Shaping an antibody against a Saprospirales sulfurtransferase

How does one antibody cover a surface that mixes positive charge with exposed hydrophobic side chains? This site on a rhodanese-related sulfurtransferase from Saprospirales sets arginines among leucines, prolines and aromatic rings, spread across helices and loops.

Target sequence: MQESPPSCPIPRWQLLKQELKNVGPEEFDHLRAAAEKGTLIDVRSEAEYGDFHLEGARNINYLGPNFLEEMDRLDPDKTYLVYCRSGRRSVRACTLMKNAGLKNLVHLDGGINAYAE

Starting antibody Fv: VH: QVQLVESGGGVVRPGRSLRLSCAASGFTISDYEINWVRQAPGKGLEWVAYISSRLNIKYYRDSVKGRFTISRDDSKNTLYLQMNSLRTEDTAVYYCARLPDLLYLLPRFDPDSFVWGLGTTVTVSS VL: DIVMTQSPLSLSVTPGEPASISCRSSQSNDEDDDDYELDWYLQKPGHSPQLLIYLLRNQASGVPDRFSGSGSGTEYTLKISRVEAEDVGVYYCMQSYYLPLTFGQGTKLEIK

Every structure and binding effect here, however believable, is computed rather than measured. Numbering runs sequentially along each chain. Each mutant is made from, and compared with, the best design so far, called the baseline, and its edits carry forward only if it becomes the new baseline.

1. Q: Up, down, or flat: how does light-chain E31Y affect predicted binding? A: Flat. Glutamate and tyrosine both merely graze target Arg88. Light-chain Asp33 gains a salt bridge to target Arg89, without evident benefit.

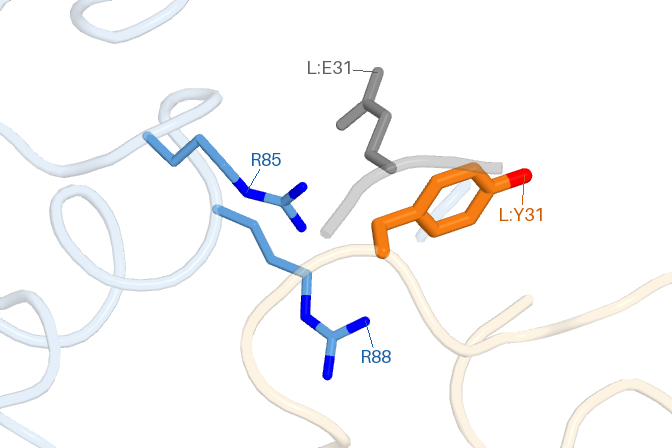
Light-chain E31Y near target Arg85 and Arg88, with the old binder overlaid on the new pose, the old side chain gray, the new one orange and target residues blue. Dashes in these pictures mark polar contacts in a single prediction; the text counts only contacts that most of the models share.

2. Q: Quick check on heavy-chain Y50L with Y59F: predicted gain, loss, or wash? A: Wash. Heavy-chain Leu50 gives up most of the tyrosine's packing against target Arg12, while heavy-chain Phe59 still rests on target Leu15. The first position's ring and the second's hydroxyl appear dispensable.

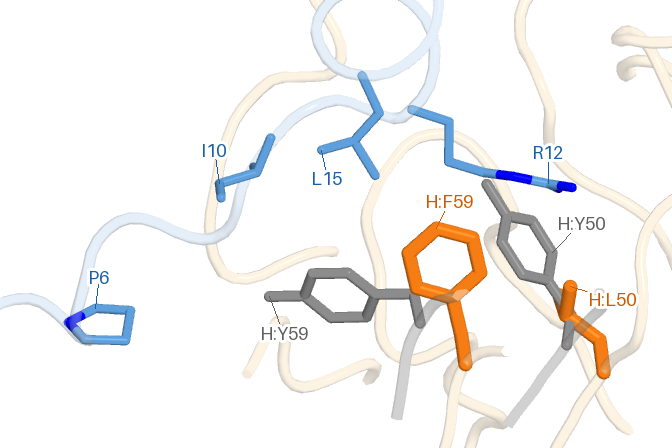
Heavy-chain Y50L and Y59F near target Ile10, Arg12 and Leu15.

3. Q: Does heavy-chain L102W undermine the baseline's predicted binding? A: No, it keeps pace. Tryptophan lies against target Arg92 as leucine does, but drops the backbone hydrogen bond to target Tyr62. Extra bulk alone seems to buy nothing.

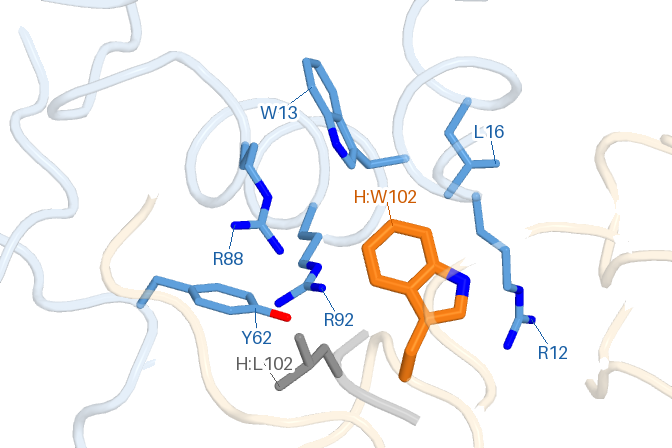
Heavy-chain L102W near target Arg12, Trp13, Tyr62 and Arg92.

4. Q: Up, down, or flat: where do heavy-chain E33R and L102V send predicted binding? A: Down. The complex cannot be modelled reliably, so its contacts are unknown. Heavy-chain Glu33 ordinarily pairs with target Arg12, and reversing its charge plausibly causes repulsion, though the shorter valine may also contribute.

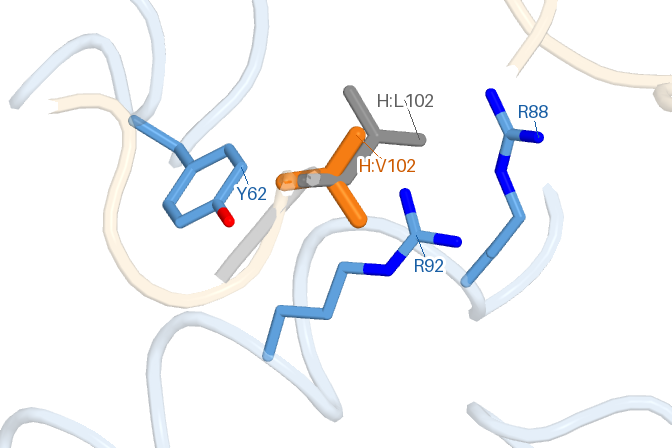
Heavy-chain L102V near target Tyr62, Arg88 and Arg92.

5. Q: Heavy-chain L102F with L105P: predicted gain, loss, or wash? A: Gain, and this becomes the baseline. Heavy-chain Phe102 loses the backbone bond to target Tyr62 but extends its packing from target Arg92 to Arg12, Trp13 and Leu16. Heavy-chain Pro105 brushes target Tyr62, where leucine makes no lasting contact. The ring may fill space better and proline may stiffen CDR-H3, but their contributions cannot be separated.

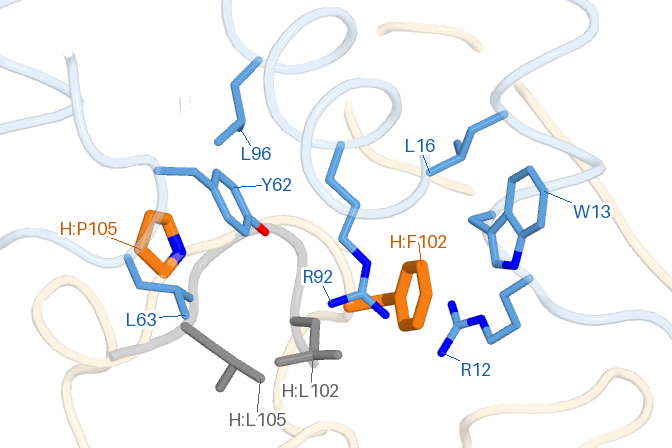
Heavy-chain L102F and L105P near target Arg12, Trp13, Leu16, Tyr62 and Arg92.

6. Q: Do light-chain D32Q and E37S undermine modelled binding? A: No, the mutant holds level. Their salt bridges to target Arg85 and Arg92 disappear. However, the backbone of light-chain Gln32 bonds to target Arg85, and light-chain Asp33 takes over that salt bridge, suggesting that acidic CDR-L1 has charges to spare.

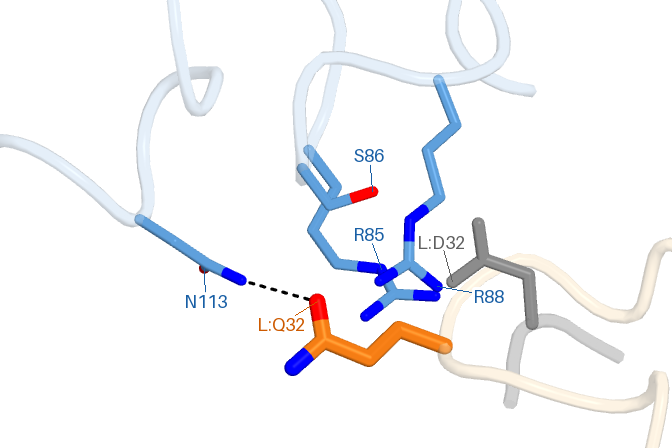
Light-chain D32Q near target Arg85, Ser86 and Arg88.

7. Q: Up, down, or flat: what does heavy-chain I57A do to computed binding? A: Flat. Alanine loses isoleucine's packing against target Leu15 and Leu16. Either that packing is worth little, or a new hydrogen bond from heavy-chain Tyr50 to target Arg12 compensates.

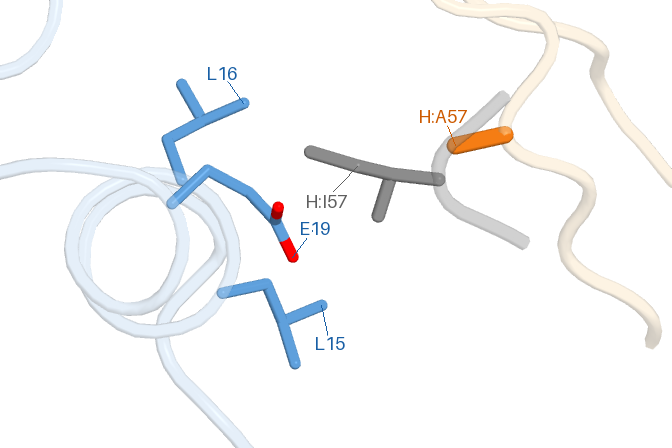
Heavy-chain I57A near target Leu15, Leu16 and Glu19.

8. Q: Quick check on heavy-chain F102Y: predicted gain, loss, or wash? A: Gain, and tyrosine joins the baseline. Phenylalanine's packing against target Arg12, Trp13, Leu16 and Arg92 gives way to a hydrogen bond from the tyrosine's backbone to that same Arg92. A hydroxyl may suit these partly polar surroundings, but it has no identified partner, so the contacts leave the gain largely unexplained.

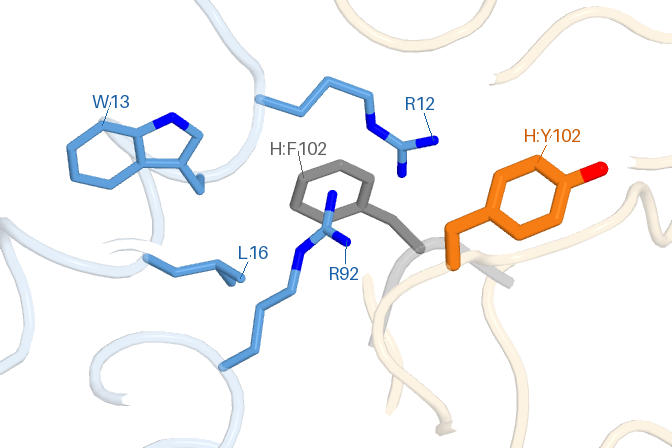
Heavy-chain F102Y near target Arg12, Trp13, Leu16 and Arg92.

9. Q: Do heavy-chain S52Y and Y102F undermine the baseline's predicted binding? A: Yes, they do. Heavy-chain Tyr52 adds a hydrogen bond to target Asn99 that serine lacks, and phenylalanine resumes its earlier packing, but CDR-H2 loses contacts with target Leu15, Leu16 and Glu19. Undoing the previous gain probably accounts for some of the decline.

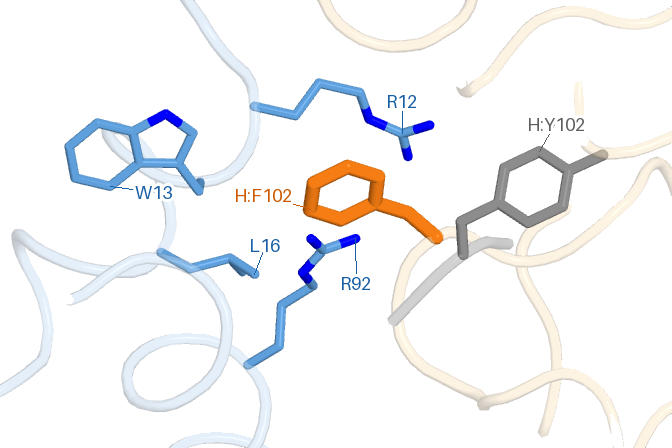
Heavy-chain Y102F near target Arg12, Trp13, Leu16 and Arg92.

10. Q: Up, down, or flat: how does heavy-chain Y102F with light-chain E37F affect predicted binding? A: Flat. Heavy-chain Phe102 again exchanges the backbone bond for packing, while light-chain Phe37 leans against target Arg92 in place of a salt bridge. Since tyrosine beats phenylalanine in isolation, the light-chain edit may offset the reversion.

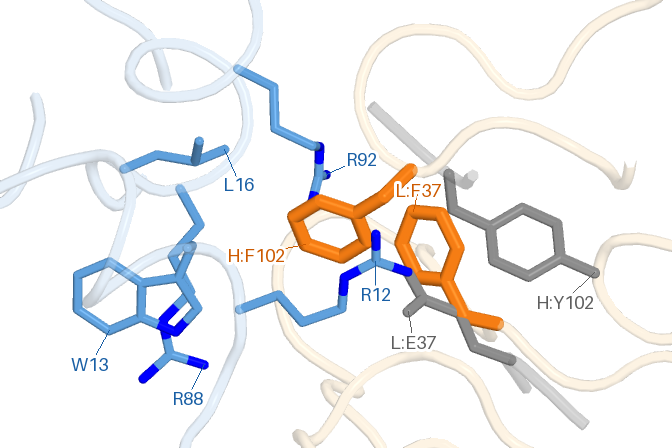
Heavy-chain Y102F and light-chain E37F near target Arg12, Trp13, Arg88 and Arg92.

11. Q: Heavy-chain N56S with R108H: computed gain, loss, or wash? A: Gain, and both edits enter the baseline. Heavy-chain position 56 has no stable target contact before or after, and heavy-chain His108 meets target Leu68 as arginine does. The contacts do not explain the result, though shedding positive charge near an arginine-rich site could help.

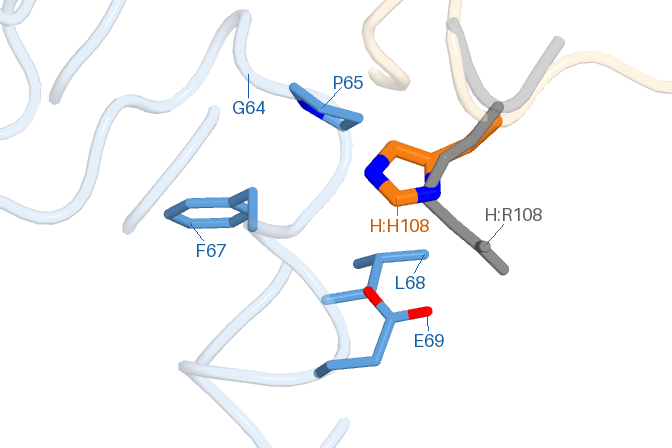
Heavy-chain R108H near target Pro65, Phe67 and Leu68.

12. Q: Does heavy-chain Y102W undermine predicted binding? A: Yes, severely. In this baseline, the tyrosine's backbone bonds to both target Tyr62 and Arg92. Tryptophan keeps only the second bond, while packing against target Arg12 and Arg92. It matches leucine in mutant 3, but may fit the revised loop poorly.

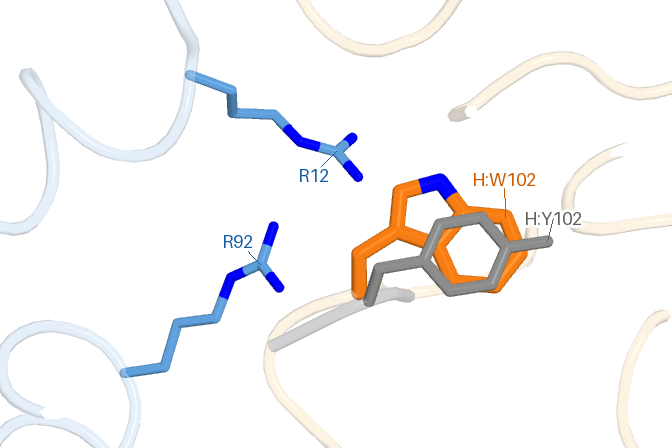
Heavy-chain Y102W near target Arg12 and Arg92.

13. Q: Up, down, or flat: where do heavy-chain Y104H and light-chain E31D take modelled binding? A: Down. Histidine preserves tyrosine's contact with target Leu96, and light-chain Asp31 forms a salt bridge with target Arg88, whereas glutamate only skims target Arg85. These contacts offer no clear cause, and neither edit can be singled out.

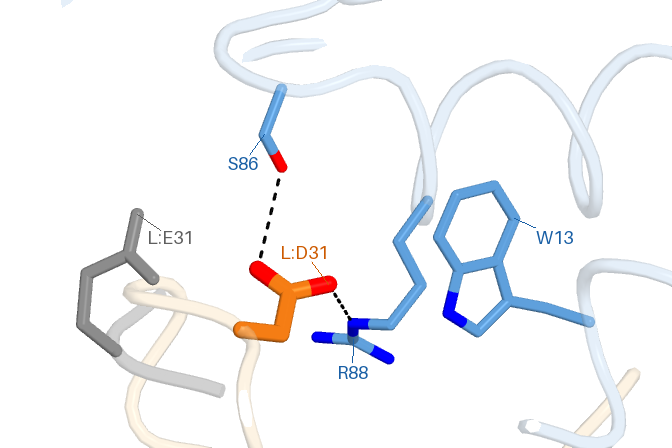
Light-chain E31D near target Trp13, Ser86 and Arg88, with the old binder overlaid on the new pose.

14. Q: Quick check on heavy-chain I57V: predicted gain, loss, or wash? A: Wash. Valine lets go of target Leu15, Leu16 and Glu19. Together with the alanine mutant, this suggests that isoleucine's packing here contributes little.

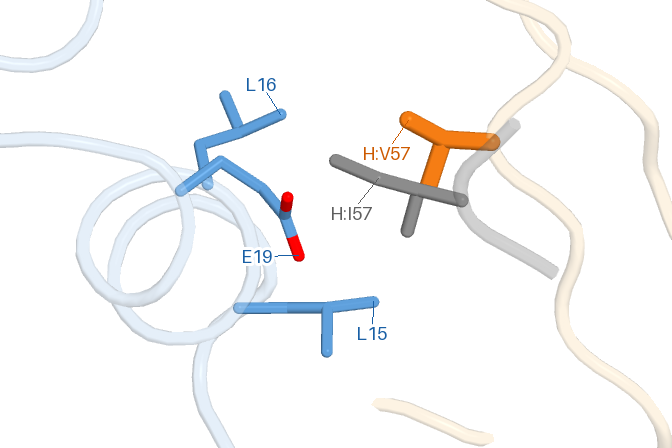
Heavy-chain I57V near target Leu15, Leu16 and Glu19.

15. Q: Does heavy-chain Y102L undermine the baseline's expected binding? A: Yes, by a wide margin. Leucine nestles against target Arg12, Trp13 and Leu16 and retains the backbone bond to target Arg92. Like tryptophan, it loses the bond to target Tyr62, so tyrosine may position the loop in a way that extra packing cannot replace.

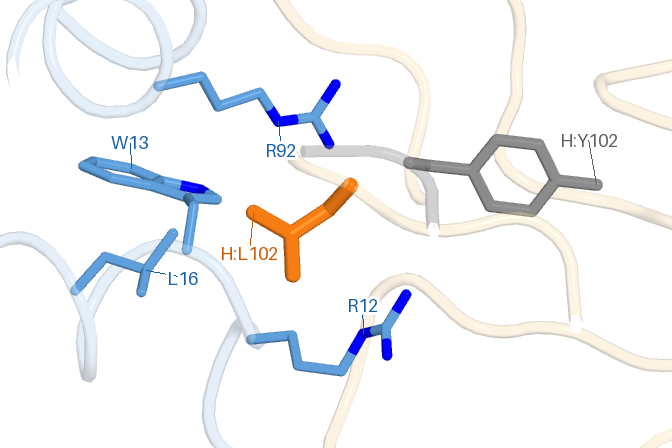
Heavy-chain Y102L near target Arg12, Trp13, Leu16 and Arg92.

16. Q: Up, down, or flat: how do heavy-chain R54H and light-chain D30I affect predicted binding? A: Down. Histidine still touches target Asn99 but lacks arginine's hydrogen bond to its backbone. Light-chain Ile30 loses aspartate's faint contact with target Trp13. The missing bond is a plausible cause, although removing a negative charge may matter too.

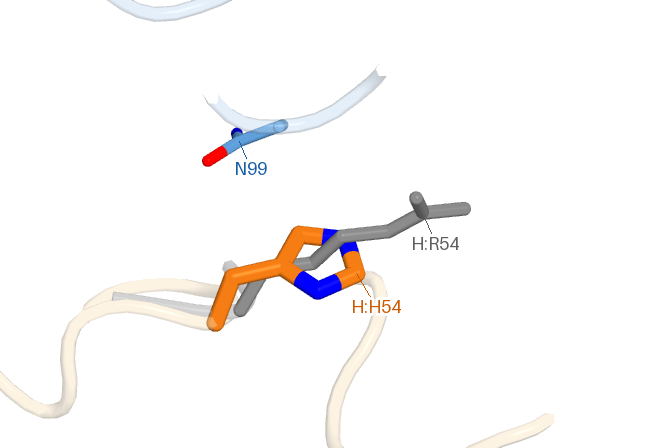
Heavy-chain R54H near target Asn99.

17. Q: Heavy-chain P105I with light-chain L99M: predicted gain, loss, or wash? A: A large loss. Both positions keep their partners: target Tyr62 and Leu63 for the isoleucine, and target Ile10, Arg12 and Leu15 for the methionine. Elsewhere, heavy-chain Tyr102 loses its backbone bond to target Arg92. Removing proline may loosen CDR-H3, but methionine could share the responsibility.

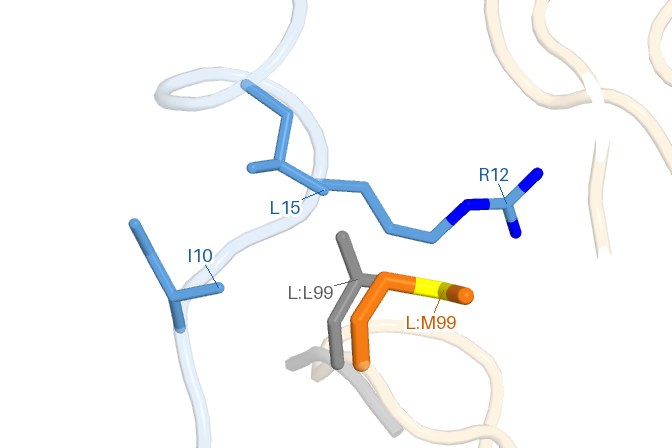
Light-chain L99M near target Ile10, Arg12 and Leu15.

The best design overall is mutant 11, which differs from the start by heavy-chain N56S, L102Y, L105P and R108H. It is predicted to bind far better than the starting antibody, with a confidently modelled interface.

Final sequence: VH: QVQLVESGGGVVRPGRSLRLSCAASGFTISDYEINWVRQAPGKGLEWVAYISSRLSIKYYRDSVKGRFTISRDDSKNTLYLQMNSLRTEDTAVYYCARLPDYLYPLPHFDPDSFVWGLGTTVTVSS VL: DIVMTQSPLSLSVTPGEPASISCRSSQSNDEDDDDYELDWYLQKPGHSPQLLIYLLRNQASGVPDRFSGSGSGTEYTLKISRVEAEDVGVYYCMQSYYLPLTFGQGTKLEIK

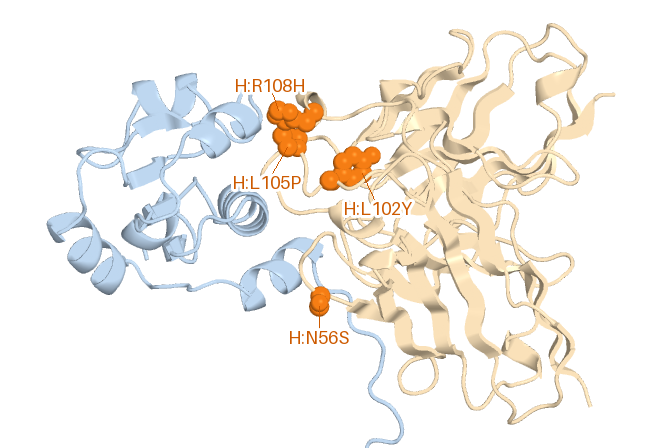
The whole final complex, with the target pale blue, the binder pale orange and side chains that differ from the start as orange spheres.

What does this target want from a binder? The predictions most clearly favor tyrosine at heavy-chain position 102, with its backbone bonded to target Tyr62 and Arg92. Around it, they favor hydrophobic and ring-shaped side chains: heavy-chain Leu103 and Tyr104 against target Leu96, heavy-chain Pro105 against target Tyr62 and Leu63, and heavy-chain His108 against target Leu68. Support for the last three comes only from paired edits, and the leucine is never varied.

Beyond CDR-H3, the favored design pairs heavy-chain Glu33 with target Arg12, bonds heavy-chain Arg54 to target Asn99, and offers CDR-L1 acids to target Arg85, Arg88 and Arg92, though some of those acids are replaceable. Light-chain Tyr97, Tyr98 and Leu99 cover the target stretch from Pro9 to Leu15 with packing and backbone bonds. Heavy-chain positions 50, 57 and 59 tolerate smaller side chains.

The predictions argue against replacing heavy-chain Tyr102 with leucine or tryptophan and, less directly, against reversing the charge of heavy-chain Glu33 or giving up heavy-chain Arg54, Tyr104 or Pro105, or light-chain Leu99. Added contacts alone are a poor guide to better predicted binding at this site.